Nanobody mutations against a phenylalanyl-tRNA synthetase beta chain

Target, the putative phenylalanyl-tRNA synthetase beta chain of Entamoeba histolytica (possibly one domain of it): MPTISCDSKYLFKLIGKEFTEKEFDEVCFQYGIELDDVVEEEGKTIYKIEVGANRYDLLCVEGIAICLKTFLKMREFPKYTVKSV

Starting nanobody, numbered sequentially along the chain: QVQLQESGGGLVQAGGSLRLSCAASGRTDSILGMAWFRQTPGKEREFVAAIDLERGRPLYADSVKGRLTISRGNAKNTVSLQMNVLKPDDTAVYYCAAIVEEENELYYYWGQGTQVTVSS

Predicted structure:
Amino acid sequence: MPTISCDSKYLFKLIGKEFTEKEFDEVCFQYGIELDDVVEEEGKTIYKIEVGANRYDLLCVEGIAICLKTFLKMREFPKYTVKSV
Amino acid sequence: QVQLQESGGGLVQAGGSLRLSCAASGRTDSILGMAWFRQTPGKEREFVAAIDLERGRPLYADSVKGRLTISRGNAKNTVSLQMNVLKPDDTAVYYCAAIVEEENELYYYWGQGTQVTVSS
Repeated sequence: MPTISCDSKYLFKLIGKEFTEKEFDEVCFQYGIELDDVVEEEGKTIYKIEVGANRYDLLCVEGIAICLKTFLKMREFPKYTVKSV
Repeated sequence: QVQLQESGGGLVQAGGSLRLSCAASGRTDSILGMAWFRQTPGKEREFVAAIDLERGRPLYADSVKGRLTISRGNAKNTVSLQMNVLKPDDTAVYYCAAIVEEENELYYYWGQGTQVTVSS
């Protein structure tokens, strides 16, 4: 199963939210991908994310970010606003 | 080990359309998906769209939904980007990328880019 090496600052910028390692590990678990490792490389914090062979929409950092961003928005649903008394 | 050839860029009036194409050659058996990025001078390279080659499932940046369409081309390891209702803000160099698995890790291989210029 392929692993994607993601610069954490770039990944969180694309998602639009900062995470601790524990928070991100939980989001990955809930979504169905795996945070395999967090390493320091050349002064950058790299998240190594393993994706399932059948998750072809998750082939890159940008794909992961878009899918997780959408997933997090969906956890806020359903919600609606009552306009009248 | 993967070479990418973009085509279809050019000058177009606002409101017009262009179709970009990209073909991969070389060691293509490890390509899992293909993508389009764009870059304007002075800005970081921006993700536009990606598509997996096996199932043809597209993925789009929010900024381009509804106007740009990525699809697999007729030939193997070929993708296109249909660009409709173009705006001056769409002016950029458009890069094709191949998403390649090597030693159980995924990497981008990049094309040389093709210029798209949208005049007002």

All structures and outcomes here were predicted by computer, and none was measured.

1. L106Y changed a CDR3 leucine that lay against the target's P2, I4 and L59 and formed a backbone-to-backbone hydrogen bond with its T3. Computed binding went down relative to the starting design, which remained the running best. The model could not place the mutant reliably, so there were no trustworthy contacts to explain the drop.

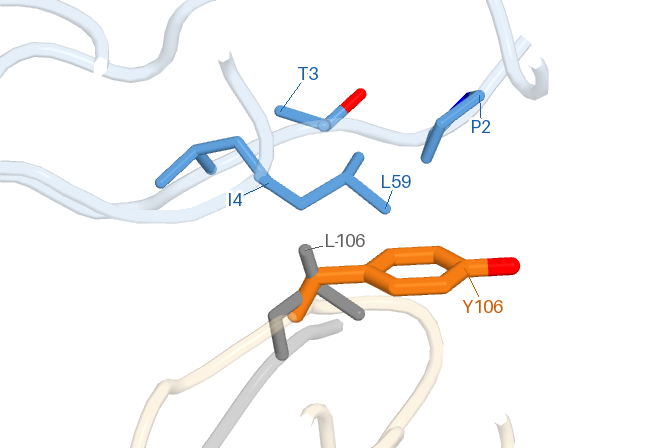
L106Y beside target P2, T3, I4 and L59, with the old side chain gray, the new one orange and the target's residues blue. Throughout, dashed lines are the polar contacts of just the one model drawn; the text goes by what most predictions agree on, which may be fewer bonds.

2. Y108R replaced a CDR3 tyrosine that rested on the target's C60 and E62 and hydrogen-bonded to E62. The calculation disfavored it and gave no dependable pose. Arginine could in principle pair with the glutamate, but a flexible, charged chain was probably a poor substitute for the flat ring.

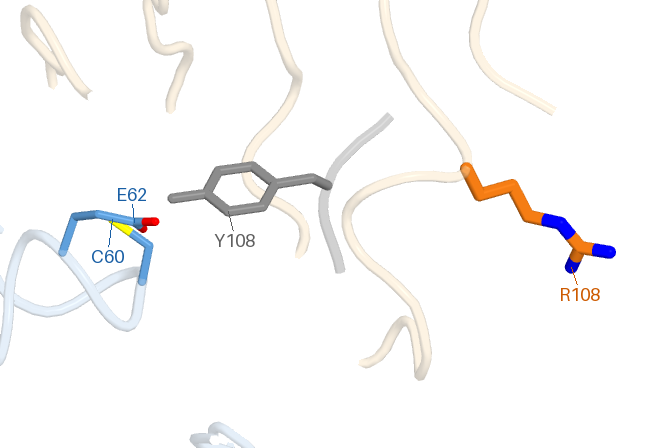
Y108R overlaid on the earlier design's pose, with target C60 and E62.

3. L32D put an acid in CDR1, where the leucine touched L59 in a target loop. The mutant was less likely to bind, by the model, and its position on the target was uncertain. A carboxylate gives up favorable contacts with water when pressed against a leucine, which may have been the cost here.

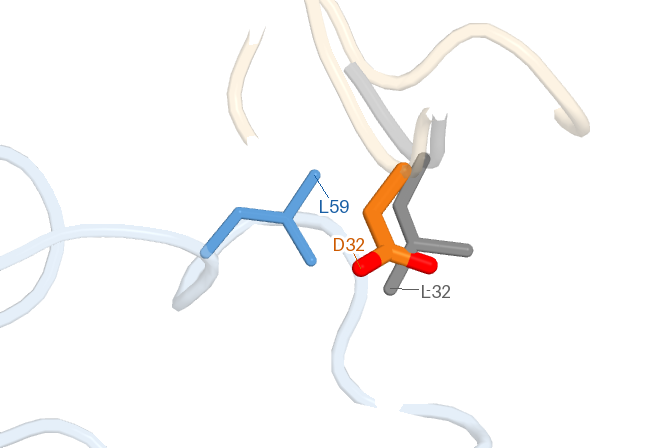
L32D overlaid on the earlier design's pose, with target L59.

4. R55Y swapped a CDR2 arginine that leaned against the target's Y56. It was predicted to weaken binding, and no reliable complex emerged. Arginine can lay its positively charged end across an aromatic ring, and a second tyrosine perhaps could not reproduce that arrangement.

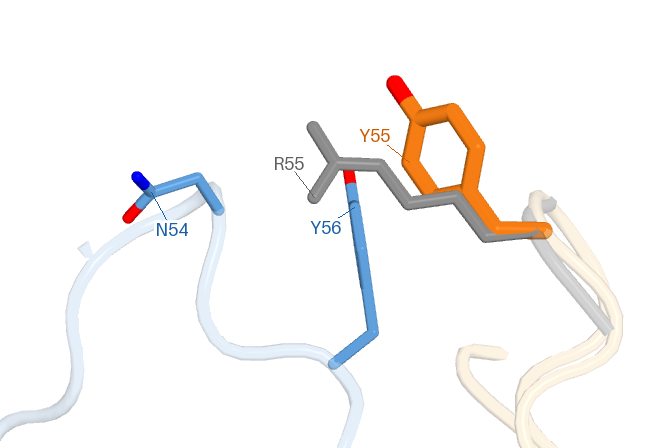
R55Y overlaid on the earlier design's pose, with target N54 and Y56.

5. L106F returned to the CDR3 leucine that contacted the target's P2, I4 and L59. Computed binding fell, so the starting design was still the running best. Phenylalanine kept the side chain hydrophobic, and without a credible pose the cause of the loss stayed unclear.

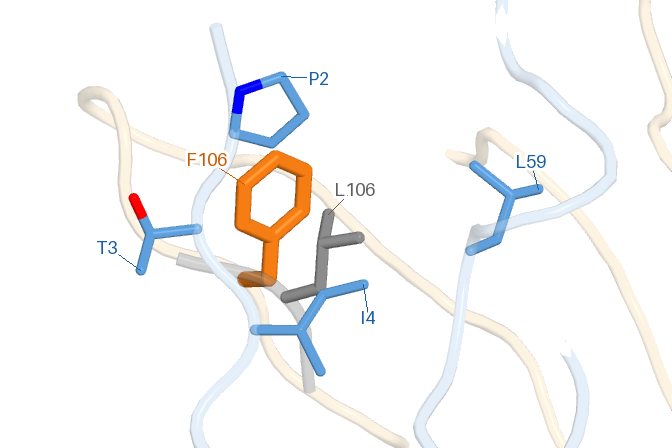
L106F overlaid on the earlier design's pose, with target P2, T3, I4 and L59.

6. E101L altered a CDR3 glutamate that only grazed the target's P2. The calculation favored this mutant, and it became the running best. The new leucine settled against P2, turning a marginal contact into real packing. A proline ring offers a nonpolar surface and no charge to pair with, so it likely suited leucine better than glutamate.

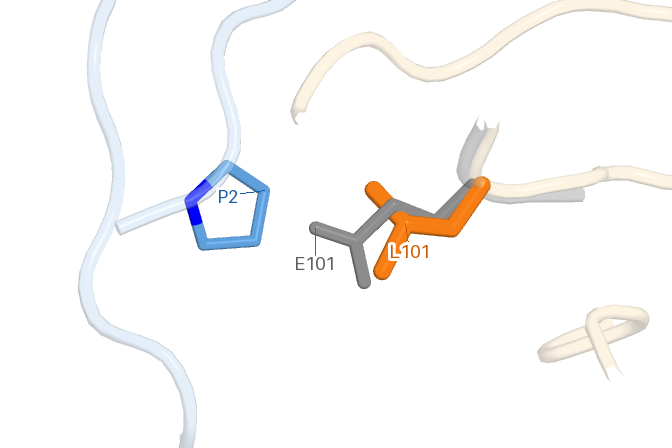
E101L beside target P2.

7. R55Y was next made on top of E101L, again removing the CDR2 arginine that lay along the target's Y56. Computed binding dropped sharply, and the model found no convincing placement. Losses in both backgrounds suggested that arginine's reach or charge mattered more here than an extra aromatic ring.

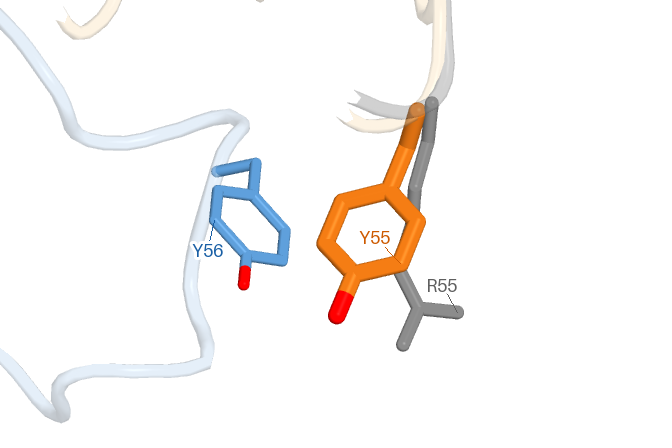
R55Y overlaid on the earlier design's pose, with target Y56.

8. Y108Q exchanged the CDR3 tyrosine that covered the target's C60 and hydrogen-bonded to its E62. The change was predicted to weaken binding. Glutamine only brushed those two residues, and the hydrogen bond was gone. Although its amide can donate hydrogen bonds, it apparently lacked the length and breadth to stand in for tyrosine.

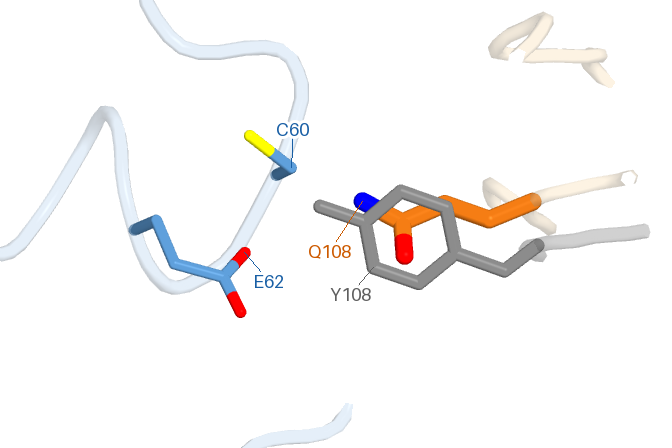
Y108Q beside target C60 and E62.

9. L32D, now in the E101L background, again changed the CDR1 leucine that met the target's L59. The mutant was much less likely to bind, by the model, and had no well-defined pose. As before, the plausible cause was a charge placed against a hydrophobic side chain.

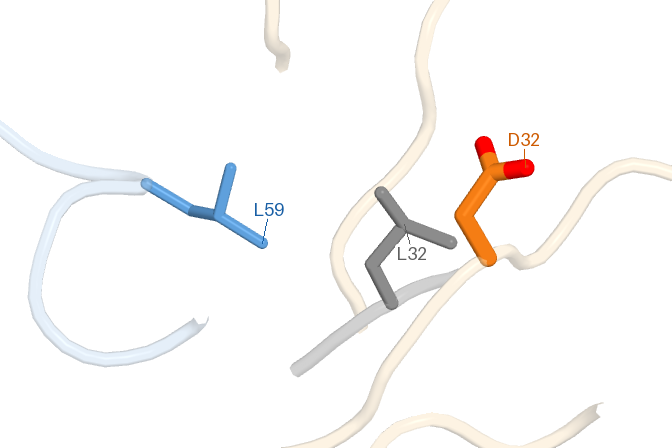
L32D beside target L59.

10. L32V shortened that same CDR1 contact with the target's L59 while keeping it nonpolar. It was strongly disfavored by the calculation, which left the docking unresolved. Hydrophobicity alone thus seemed insufficient. Valine and aspartate are both shorter than leucine, so reach may have been part of the problem for each.

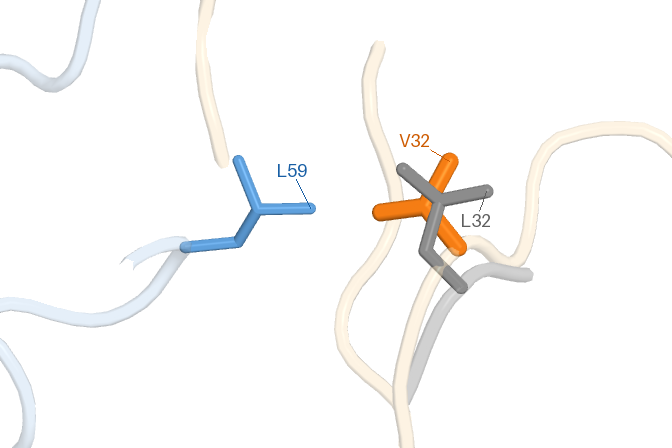
L32V beside target L59.

11. N104L replaced a CDR3 asparagine that hydrogen-bonded to the backbone of the target's M1 and also paired, backbone to backbone, with its T3. Computed binding went down steeply, with no trustworthy structure for the complex. Leucine is close to asparagine in size but has no side-chain donor or acceptor, so losing the bond to M1 was a likely cause.

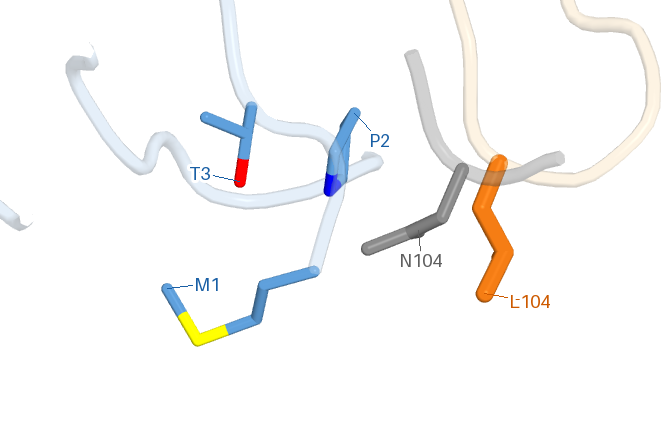
N104L beside target M1, P2 and T3.

12. N104V put a smaller, branched residue in place of the asparagine that held the target's M1 and T3. This was predicted to weaken binding greatly, and the pose was again uncertain. Valine also lacks the amide, and it may further have disturbed the local loop shape, since asparagine adopts backbone angles that valine tolerates poorly.

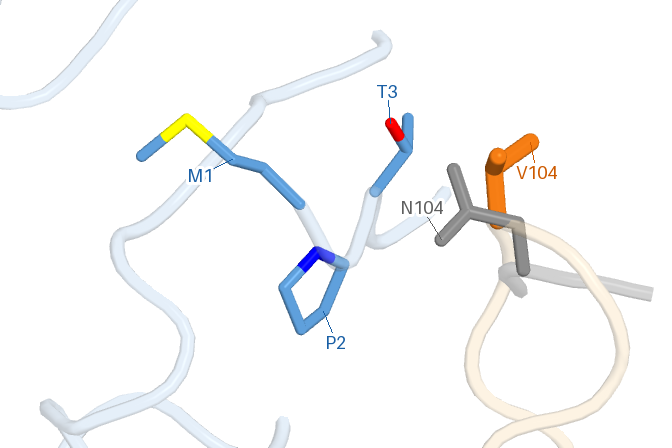
N104V beside target M1, P2 and T3.

13. L106Y was made with E101L present, replacing the CDR3 leucine that sat against the target's P2, I4 and L59 and paired with its T3 backbone. Computed binding went up by a large margin, and the double mutant became the running best. Tyrosine kept all of those contacts. Next door, the binder's E105 gave up its salt bridge to target K48, and instead lay against T3 and hydrogen-bonded to S5. The binder's own L59, in CDR2, lost touch with target G63 and I66. The larger ring may have filled the nonpolar patch better while the binder shifted around it. Since the same mutation was disfavored in the starting design, its benefit depended on E101L. Binder residues 101 and 106 both touched target P2, so the leucine may have helped seat the ring, though the contacts did not establish that.

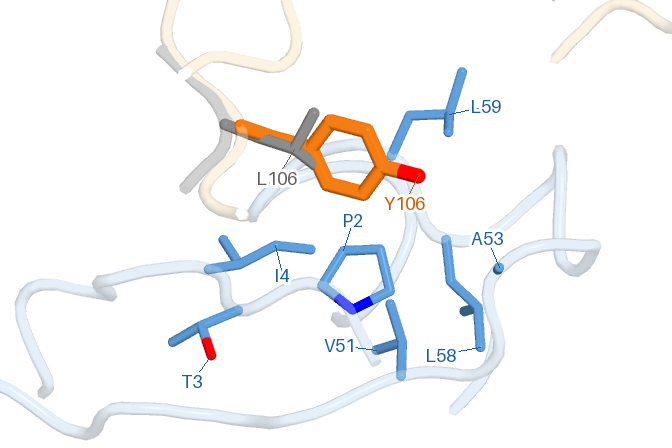
L106Y beside target P2, T3, I4, V51, A53, L58 and L59.

14. Y106W enlarged the CDR3 ring that now rested on the target's P2, I4 and L59. The calculation strongly disfavored it relative to E101L+L106Y and could not settle on a pose. The fused rings of tryptophan were possibly too wide for a site that had accommodated tyrosine.

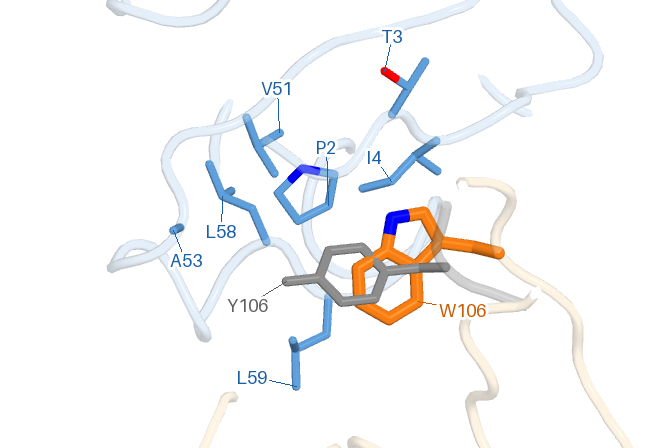
Y106W beside target P2, T3, I4, V51, A53, L58 and L59.

15. I99L moved the branch point of a CDR3 side chain that nestled against the target's L59 and C60. By the model, the mutant was far less likely to bind, and no reliable arrangement was found. The two residues are isomers of similar hydrophobicity, which pointed to shape, either in the fit to the target or in the support of CDR3.

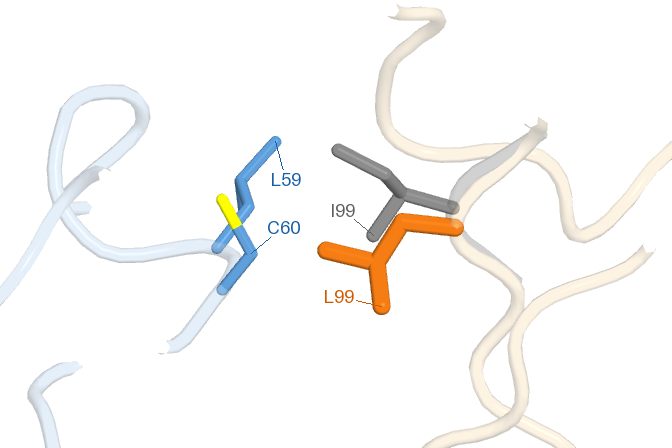
I99L overlaid on the earlier design's pose, with target L59 and C60.

16. Y108I placed an aliphatic residue where the CDR3 tyrosine contacted the target's C60 and hydrogen-bonded to its E62. A large fall in computed binding followed, along with an uncertain pose. Isoleucine offered nonpolar surface, but it presumably missed both the ring's flat face and the hydroxyl that could bond to the glutamate.

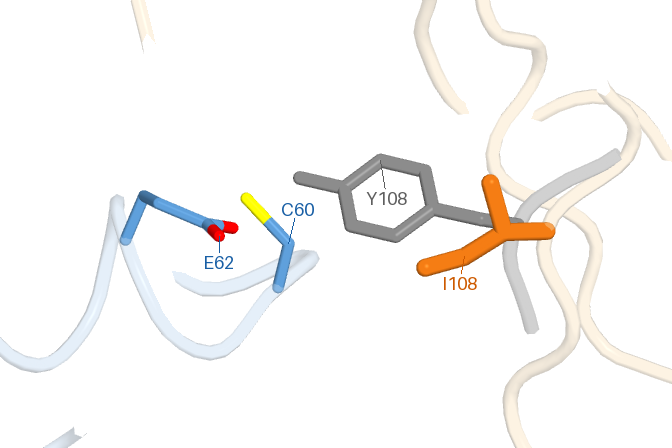
Y108I overlaid on the earlier design's pose, with target C60 and E62.

17. Y108T kept a hydroxyl at this CDR3 position while removing the ring that lay over the target's C60 and E62. It was predicted to weaken binding severely, and the model gave no credible complex. Threonine carries its hydroxyl close to the backbone, probably too far from E62. Taken with the arginine, glutamine and isoleucine mutants, this suggested that the site needed tyrosine's particular shape and reach.

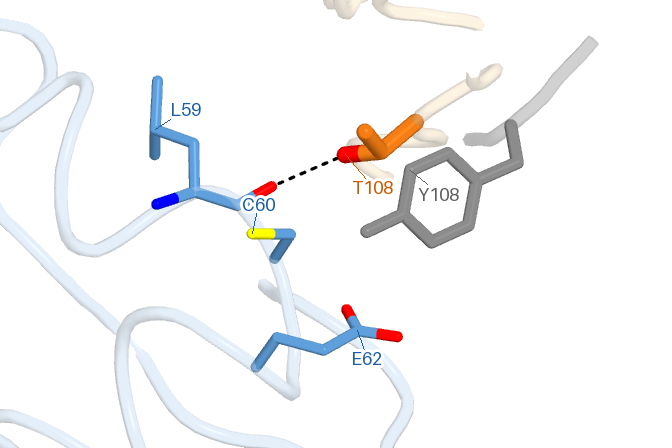
Y108T beside target L59, C60 and E62.

18. Y106R introduced a positive charge in place of the CDR3 tyrosine lying on the target's P2, I4 and L59. Computed binding went far down. Arginine kept the backbone bond with target T3 and the contact with I4, and it hydrogen-bonded to the backbone of target L58 and L59, but it no longer packed against P2 or L59. Elsewhere, binder L32 came away from target L59, and binder Y108 from target C60. Binder E105 traded its packing against target T3 for a hydrogen bond to it, while binder D52 and L59 picked up contacts with target L59 and I66, respectively. The added polar bonds apparently could not make up for the lost nonpolar packing.

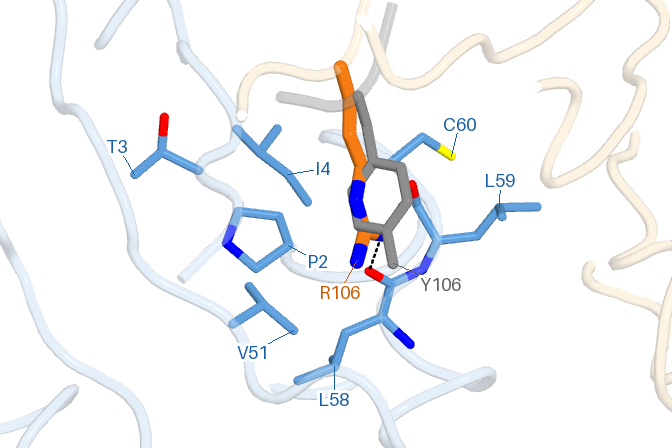
Y106R beside target P2, T3, I4, V51, L58, L59 and C60.

19. Y106G removed the CDR3 side chain that covered the target's P2, I4 and L59. The mutant was heavily disfavored by the calculation and could not be positioned with any certainty. Glycine could still form the backbone bond to target T3 in principle, but it probably left the nonpolar patch uncovered and made the loop more flexible.

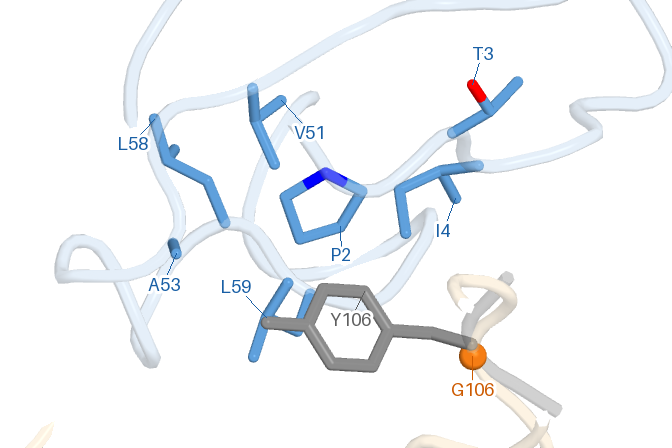
Y106G beside target P2, T3, I4, V51, A53, L58 and L59.

The best design overall was E101L+L106Y, which had a confidently modelled interface and was predicted to bind far better than the starting nanobody.

Final sequence: QVQLQESGGGLVQAGGSLRLSCAASGRTDSILGMAWFRQTPGKEREFVAAIDLERGRPLYADSVKGRLTISRGNAKNTVSLQMNVLKPDDTAVYYCAAIVLEENEYYYYWGQGTQVTVSS

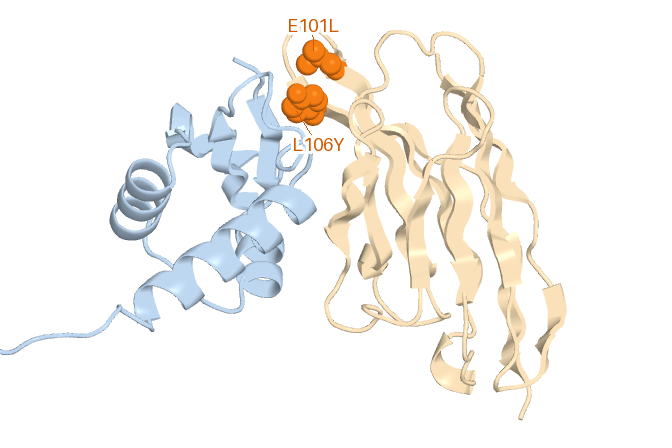
The whole final complex, with the target pale blue, the binder pale orange and the side chains changed by E101L+L106Y as orange spheres.

For this target, the predictions favored a CDR3 that paired with the N-terminal strand and covered the nonpolar surface of P2, I4, L59 and C60. On the binder, that meant leucine at 101 together with tyrosine at 106, a combination in which the tyrosine helped only once the leucine was present. The backbones of binder residues 104 and 106 bonded to target T3, and asparagine was preferred at 104, where it also reached the M1 backbone.

Around that core, the model favored the binder's original L32 and I99 against target L59, Y108 for its ring and hydrogen bond at target E62, and R55 against target Y56. The framework added contacts from F37 and F47 to target E62, and salt bridges from E44 to target K13 and from D62 to target K69, though none of these positions was mutated.

The calculations argued against charged residues at binder positions 32 and 106, nonpolar replacements for N104, tyrosine at 55, and losing the ring at 108. They also disfavored tryptophan or glycine at 106, and even the conservative swaps L32V and I99L. The nonpolar surface appeared to need side chains of the right size and shape, with hydrogen bonds kept where the target offered its backbone or E62.